Engineer: An arginine on a loop of our target, a PhiE125 gp8 family phage protein from Actinomycetes, meets both CDR2 and CDR3 of the starting nanobody.

The target sequence is: MSIVTLAEAKKQLRIDVSDTSDDDELQEYVDAITGVVEDYKKEIIEARQISQDLDLCGRRRFRLWRVPVISLVSIATFDGSTTWDVANMRTDPETGLVRVLSGPPVSGAVEVVYQAGYTTVPNRYKRGALVILQHNWETQRGKGGPVRGGVIGPEEVHPRFFYSIPRKALEWLGAPRPVVG

The starting nanobody is: EVQLVESGGGVVQPGRSLRLSCAASGFLIRDSLMHWVRQAPGKGLEWIGNIDSEGIREYNPSLKSLVTISRDDSTNTLYLQMNSLRAEDTAIYYCAKSPGGGYVGRSFLLFDYWGKGTLVTVSS

Predicted structure:
Amino acid sequence: MSIVTLAEAKKQLRIDVSDTSDDDELQEYVDAITGVVEDYKKEIIEARQISQDLDLCGRRRFRLWRVPVISLVSIATFDGSTTWDVANMRTDPETGLVRVLSGPPVSGAVEVVYQAGYTTVPNRYKRGALVILQHNWETQRGKGGPVRGGVIGPEEVHPRFFYSIPRKALEWLGAPRPVVG
Amino acid sequence: EVQLVESGGGVVQPGRSLRLSCAASGFLIRDSLMHWVRQAPGKGLEWIGNIDSEGIREYNPSLKSLVTISRDDSTNTLYLQMNSLRAEDTAIYYCAKSPGGGYVGRSFLLFDYWGKGTLVTVSS
Repeated sequence: MSIVTLAEAKKQLRIDVSDTSDDDELQEYVDAITGVVEDYKKEIIEARQISQDLDLCGRRRFRLWRVPVISLVSIATFDGSTTWDVANMRTDPETGLVRVLSGPPVSGAVEVVYQAGYTTVPNRYKRGALVILQHNWETQRGKGGPVRGGVIGPEEVHPRFFYSIPRKALEWLGAPRPVVG
Repeated sequence: EVQLVESGGGVVQPGRSLRLSCAASGFLIRDSLMHWVRQAPGKGLEWIGNIDSEGIREYNPSLKSLVTISRDDSTNTLYLQMNSLRAEDTAIYYCAKSPGGGYVGRSFLLFDYWGKGTLVTVSS
């Protein structure tokens, strides 16, 4: 699961697609890069389903914390005894604000299930991701690269690396969303 | 010093339920992105899901197990509730922490702390 493919990473690194000698290691970078970009941007980019628990007291407005919102899927109490028809609601994709336009307000301890991210990932995010991936790939294979450390898996200490984000990638990605409380 | 200690594993019959615990120390789980991961015999690591600092949960869409992740901030403990257990749920279950508050994702490269794991065996 990633906003870029192994083939796209190879193209960025000028590695022949038929050269599979580093595929396992490169795949780890491909798998990690989505989280790095999403953390910087403070938004979901790779579209996915989100479950958010809320405790509401008769509200006609409430906020989803993962944006941009593609669609509401369901709202129900945890025991399923009460459900709300999401067709009666409108969501601002960019802010996550949900408004109940008709029917009862939302009350109780509920699970809100929704889709967030981009149906089509903007090319600039893919470009920025590839620049970050290349920077980290190249610096980890030479001296002066990112500090590696940490524990991965039950019995092995693996390098944990910090993704440094080069200025060129920031030009592709743009500013992060403001952190909202 | 950061520590994660899983407990609650054991031998259970198919169709039963089990709740695993992960006691955290050295940091607040309420401020963290916490994960459950498992490894079946002879298999690689499989990400189960996470819960972030805002209580948002994500689950592996390829996972067919009936699971729920929760936490108790007063005891600094992460939970994995597993229902309708099947033989293929037999695995060592780990909790893990990543450095981000909700976005640094599901890559094992980005988990900075892991527990020792707890074994769950589902058999008749």

Analyst: That is target R66, numbering sequentially along each chain, without an antibody scheme. It forms salt bridges with binder D52 and E54 and rests against binder I56 and Y103. Every structure and outcome here is predicted, and none is measured.

Engineer: Would I regret ordering a mutant with G102F, Y103F, G105S and S107N?

Analyst: Probably; predicted binding gets far worse. Binder Y103 lies against target E38, D39, K42, E43, I44 and R66 and hydrogen-bonds to the K42 backbone. Phenylalanine lacks its hydroxyl, and replacing two glycines may restrict CDR3. The mutant has no reliable placement, so the cause stays open.

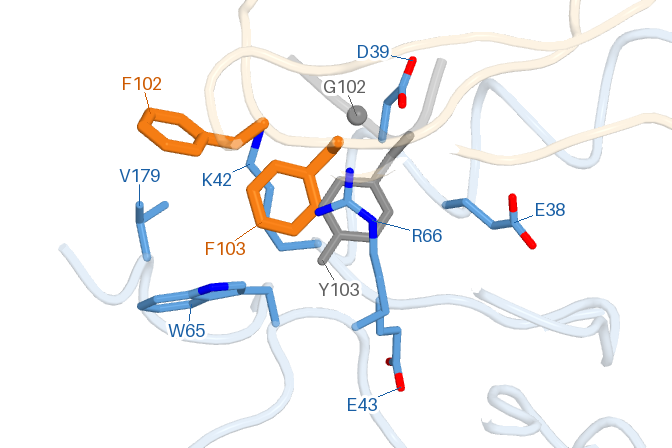
Y103F and G102F near target E38, K42, E43 and R66, with old side chains gray, new ones orange and target residues blue. The close-ups each come from a single predicted structure, whose polar contacts are dashed; a bond that most other predictions lack is treated as absent in the text.

Engineer: Report the expected outcome of I56N, R106M, L109Y and D112H against the running best.

Analyst: Likely greatly impaired. Binder I56 packs against target Q52, W65 and R66, and binder L109 against target E28, A32 and F161. Binder R106 and D112 form salt bridges with target E46 and R160, respectively. Packing and charge change together and no convincing complex emerges, so no single mutation takes the blame.

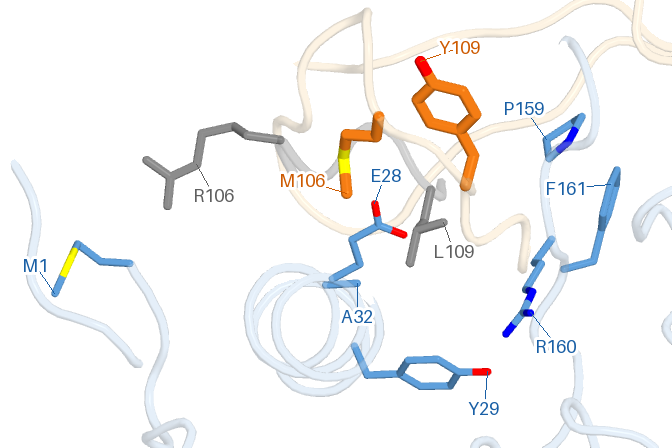
L109Y and R106M with target M1, E28, A32 and F161.

Engineer: Does S107D leave the target bound more firmly?

Analyst: No, it is predicted to bind far less firmly. Binder S107 sits against D31 and A32 on a target helix. The mutant cannot be placed with confidence, but a carboxylate beside target D31 plausibly brings repulsion.

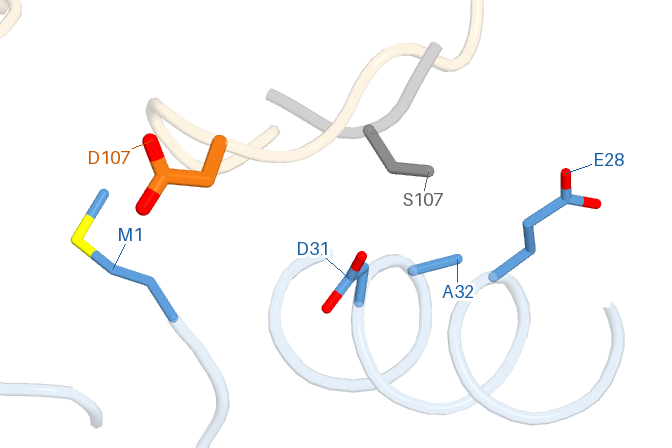
S107D laid onto the earlier pose, with target E28, D31 and A32.

Engineer: What is the expected outcome of D52P, G102L, S107G and L109F?

Analyst: Probably much diminished binding, with no dependable pose. Proline cannot keep binder D52's salt bridge to target R66, and leucine adds bulk where binder G102 grazes that arginine. The other mutations alter side chains resting on target A32. Any of them could contribute.

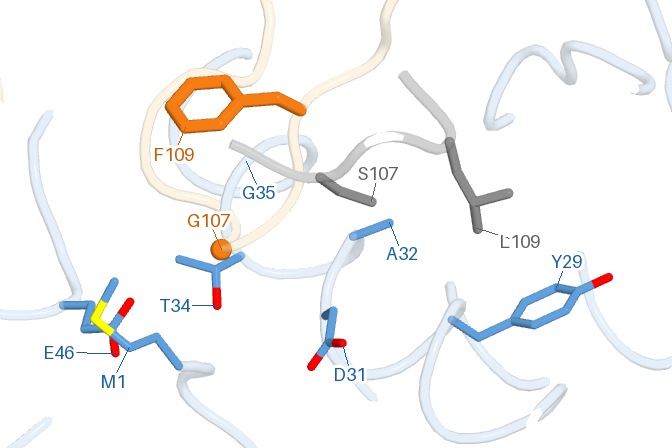
L109F and S107G laid onto the earlier pose, with target Y29, D31 and A32.

Engineer: Would I regret E54K, E58D, G105P and R106S?

Analyst: Probably; predicted binding gets worse. Binder E54, E58 and R106 pair with target R66, R48 and E46, respectively. The mutations reverse the first charge, shorten the second side chain and remove the third charge, while proline constrains CDR3. Disrupted pairing is only an inference, since the new pose is uncertain.

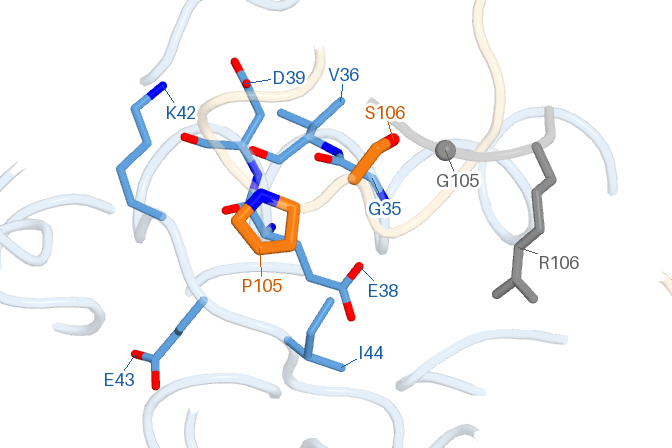
R106S and G105P laid onto the earlier pose, with target G35, E38 and D39.

Engineer: Give the expected result of V104Q relative to the running best.

Analyst: Likely impaired, so the starting design remains the running best. Binder V104 only brushes target G35 and D39, and the glutamine mutant finds no clear placement. Such light contacts don't explain the loss.

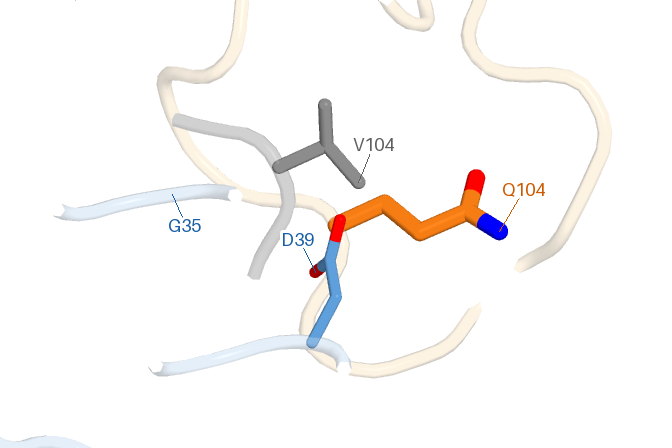
V104Q with target G35 and D39.

Engineer: I'm curious whether P99R holds the target more firmly.

Analyst: Yes, far more firmly in the prediction, and it joins the running best. Binder P99 has no stable target contact, whereas arginine hydrogen-bonds to the backbone of target F161. Binder S107 also gains a hydrogen bond to the target A32 backbone. The long donor side chain may anchor CDR3, though removing proline could help too.

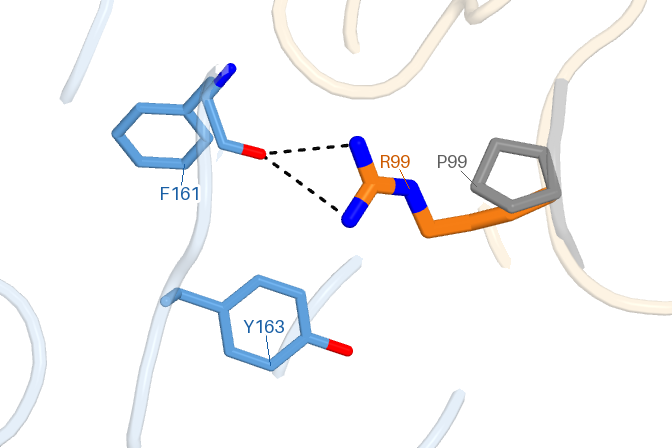
P99R with target F161 and Y163.

Engineer: What should I expect from R99Y?

Analyst: Probably diminished binding, so R99 stays. The bond to target F161 disappears, and tyrosine lies against target V36, D39, Y40 and I165 in a different pose. Aromatic packing apparently does not replace that backbone anchor.

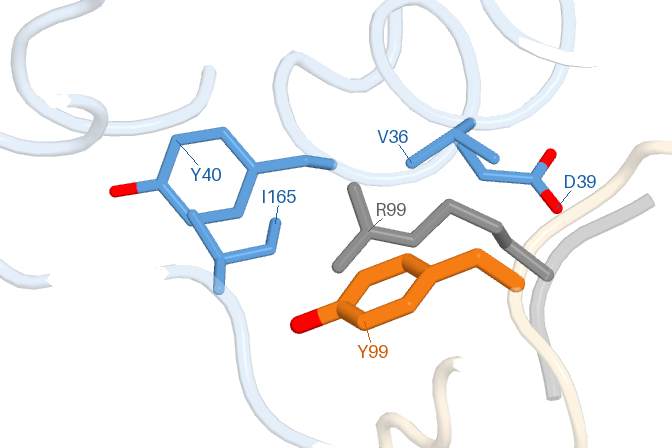
R99Y with target V36, D39, Y40 and I165, the old binder laid onto the new pose.

Engineer: Is a mutant with D52S, G55A, Y103H and S107N one I'd regret ordering?

Analyst: Probably; modelled binding gets worse. At binder position 52, the salt bridge to target R66 becomes a hydrogen bond. Binder H103 keeps the bond to target K42 but leaves R66, and binder N107 touches target A32 without bonding to it. Binder A55 remains marginal, while binder R57 gains a hydrogen bond to target S51. A looser hold on target R66 is one possible cause.

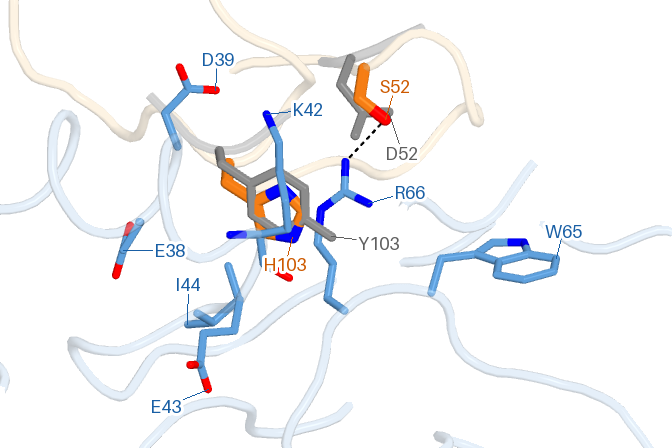
Y103H and D52S with target K42, E43 and R66.

Engineer: Report the expected outcome of Y103F alone.

Analyst: Likely impaired relative to the running best. The ring still lies against target E38, K42, E43 and R66, and adds D39 and I44, but the hydrogen bond to the target K42 backbone is gone. That suggests the hydroxyl is useful on this polar patch.

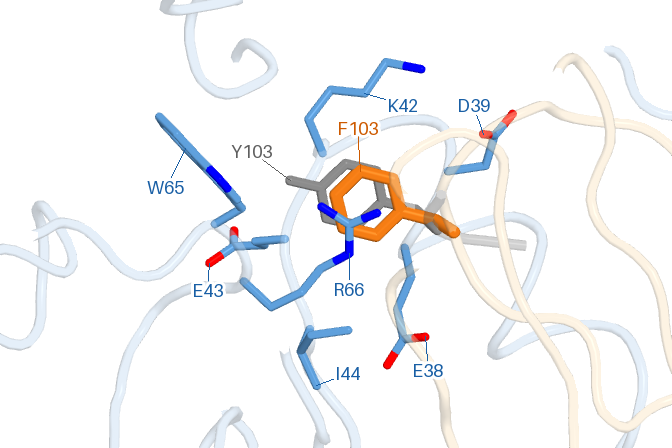
Y103F with target E38, K42, E43, I44 and R66.

Engineer: Does S107A bind the target more firmly than the running best?

Analyst: Yes, more firmly as predicted, and it carries forward. Alanine stays against target A32 while giving up serine's hydrogen bond, and binder R106 loses its salt bridge to target E46. A small nonpolar side chain seems to suit this helix face well enough to outweigh both losses.

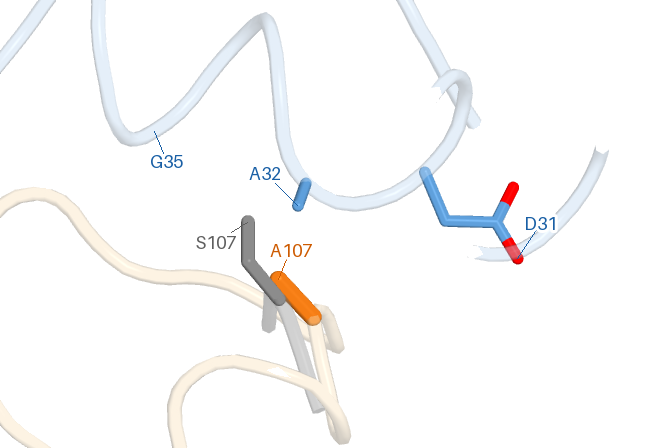
S107A with target D31, A32 and G35.

Engineer: What is the expected outcome of L28S, E54R, I56V and V104S?

Analyst: Probably improved binding, and all four enter the running best. Binder R54 rests on target W65, which E54 by now only skims. Binder V56 keeps isoleucine's contacts, binder S104 grazes target G35, and binder position 28 has no lasting contact either way. Binder R106 gains target M1, while binder L109 and W114 lose target I152 and P154, respectively. Arginine against tryptophan is often favorable, but its share is not isolated.

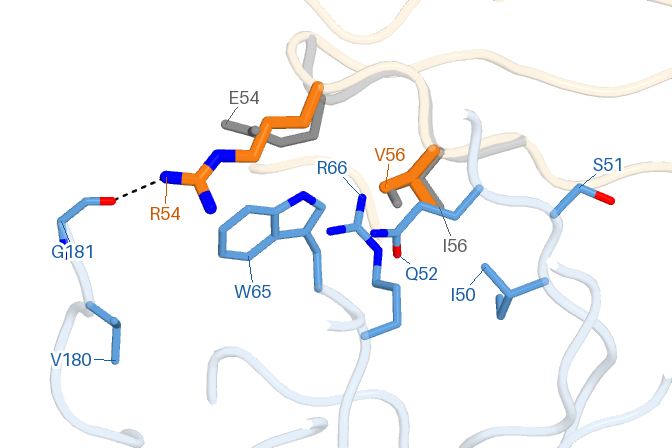
I56V and E54R with target Q52, W65 and R66.

Engineer: Would I regret ordering S28L, R57I, R99L and G100F?

Analyst: Probably; predicted binding gets far worse. Binder R57 pairs backbones with target S51 and forms salt bridges with target D53 and E111; isoleucine keeps none of that. Binder L99 loses the bond to target F161, the pose shifts, and binder G101 loses its backbone bond to target D39. Binder positions 28 and 100 make little or no contact before or after, so the lost arginines are the likelier causes.

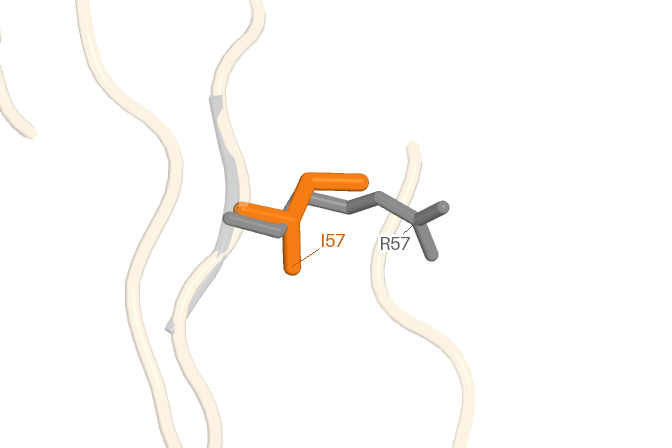
R57I, the old binder laid onto the new pose, with no target residue close enough to draw.

Engineer: How is S104E expected to compare with the running best?

Analyst: Likely comparable, so serine stays. Binder S104 hardly meets target G35. Glutamate brings a like charge near target D39, and binder L110 loses contact with target V36. The contacts don't explain why this is tolerated when glutamine in the starting design is not.

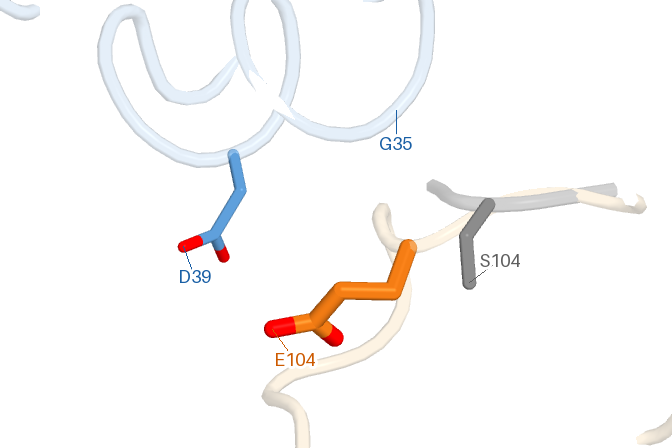
S104E with target G35 and D39.

Engineer: Does L110I leave the target more firmly bound?

Analyst: No, less firmly in the prediction. Binder L110 spans target A32, V36, F161 and Y163, whereas isoleucine keeps only the aromatics. The pose shifts and binder R99 loses its bond to target F161, although binder Y103 and S104 gain hydrogen bonds to target R66 and E38, respectively. Branching nearer the backbone may fit this hydrophobic patch poorly.

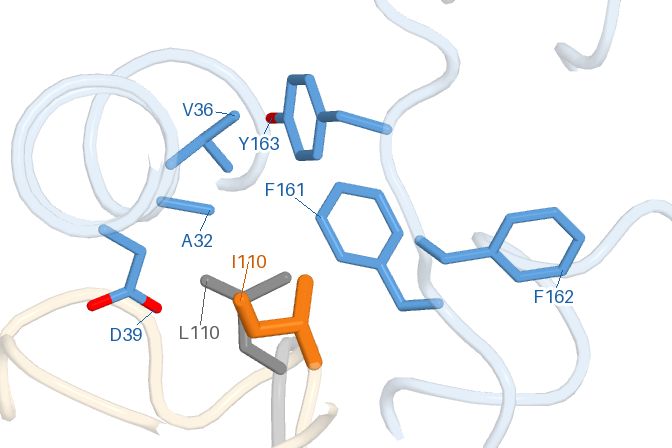
L110I with target A32, V36, F161 and Y163.

Engineer: What do you expect from R54G, G55S, L109A and L110G?

Analyst: Probably diminished binding. Binder A109 gives up target E28, Y29, A32 and F161, binder G110 has no lasting contact, and binder G54 only skims target W65. Binder S55 adds contact with target D53. The shifted pose makes some new contacts but loses the binder R99 hydrogen bond. Stripping the leucines plausibly matters most, though the effects are mixed together.

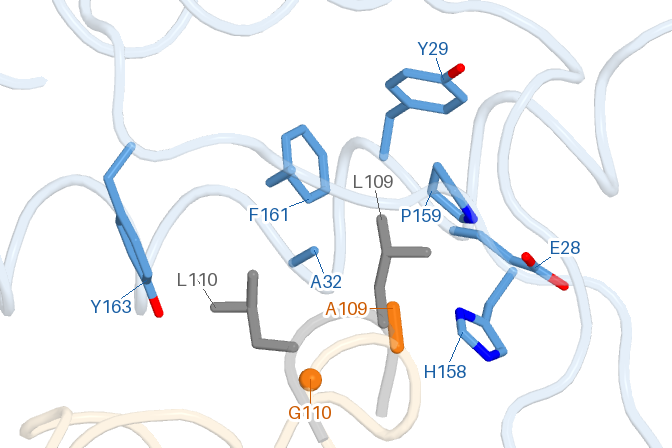
L109A and L110G with target Y29, A32, F161 and Y163.

Engineer: Would I regret G55S alone?

Analyst: Not really; predicted binding is about unchanged, and glycine stays. The backbone bond to target D53 persists, with serine adding some packing there. Binder R99 gains contact with target Y163, while binder R106 loses target M1. This points to the other mutations as the source of the previous mutant's loss.

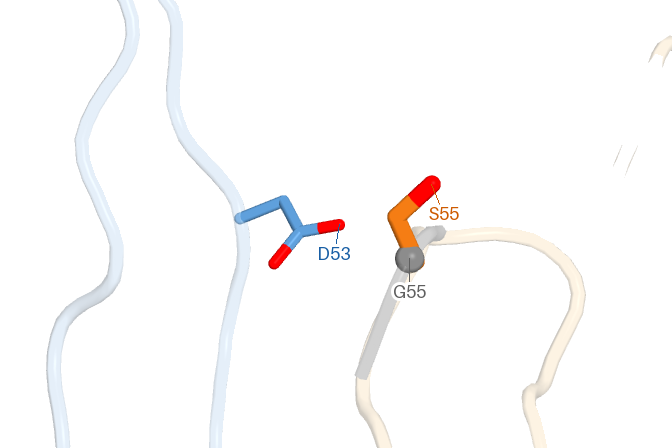
G55S with target D53.

Engineer: Which design is best overall?

Analyst: The one carrying L28S, E54R, I56V, P99R, V104S and S107A. It is predicted to bind far better than the start, with a confidently modelled interface.

Its sequence is: EVQLVESGGGVVQPGRSLRLSCAASGFSIRDSLMHWVRQAPGKGLEWIGNIDSRGVREYNPSLKSLVTISRDDSTNTLYLQMNSLRAEDTAIYYCAKSRGGGYSGRAFLLFDYWGKGTLVTVSS

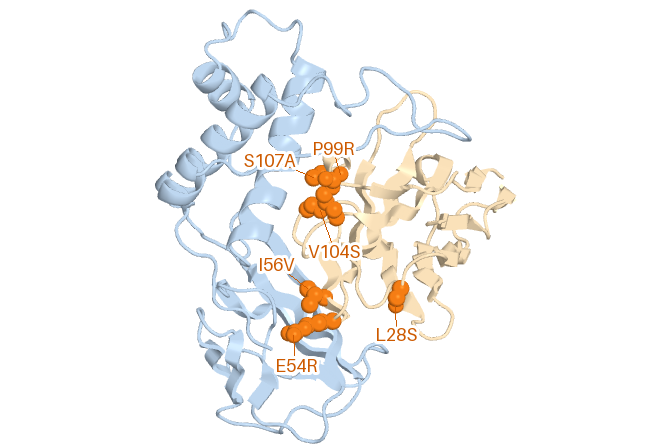
The whole final complex, with the target pale blue, the binder pale orange and side chains that differ from the start as orange spheres.

Engineer: So what does this target want from a binder?

Analyst: In CDR3, the predictions favor arginine at 99 to reach the target F161 backbone, a small alanine at 107 against target A32, and leucine at 110 between the target helix and F161 and Y163. They prefer tyrosine to phenylalanine at binder 103, although its hydrogen bond to target K42 is absent from the final model. Single mutations support each of these choices.

Other preferences rest on contacts and combined mutations. Binder L109 covers target Y29, A32 and F161. CDR2 matches charges, with binder D52 facing target R66, binder E58 facing target R48, and binder R57 facing target D53 and E111, while binder R54 and V56 rest on target W65.

Binder 55 tolerates serine, and 104 gives mixed results. The predictions favor avoiding aspartate at binder 107, tyrosine at 99, isoleucine at 110, and combinations that strip away the CDR2 charge pairs or the CDR3 leucines.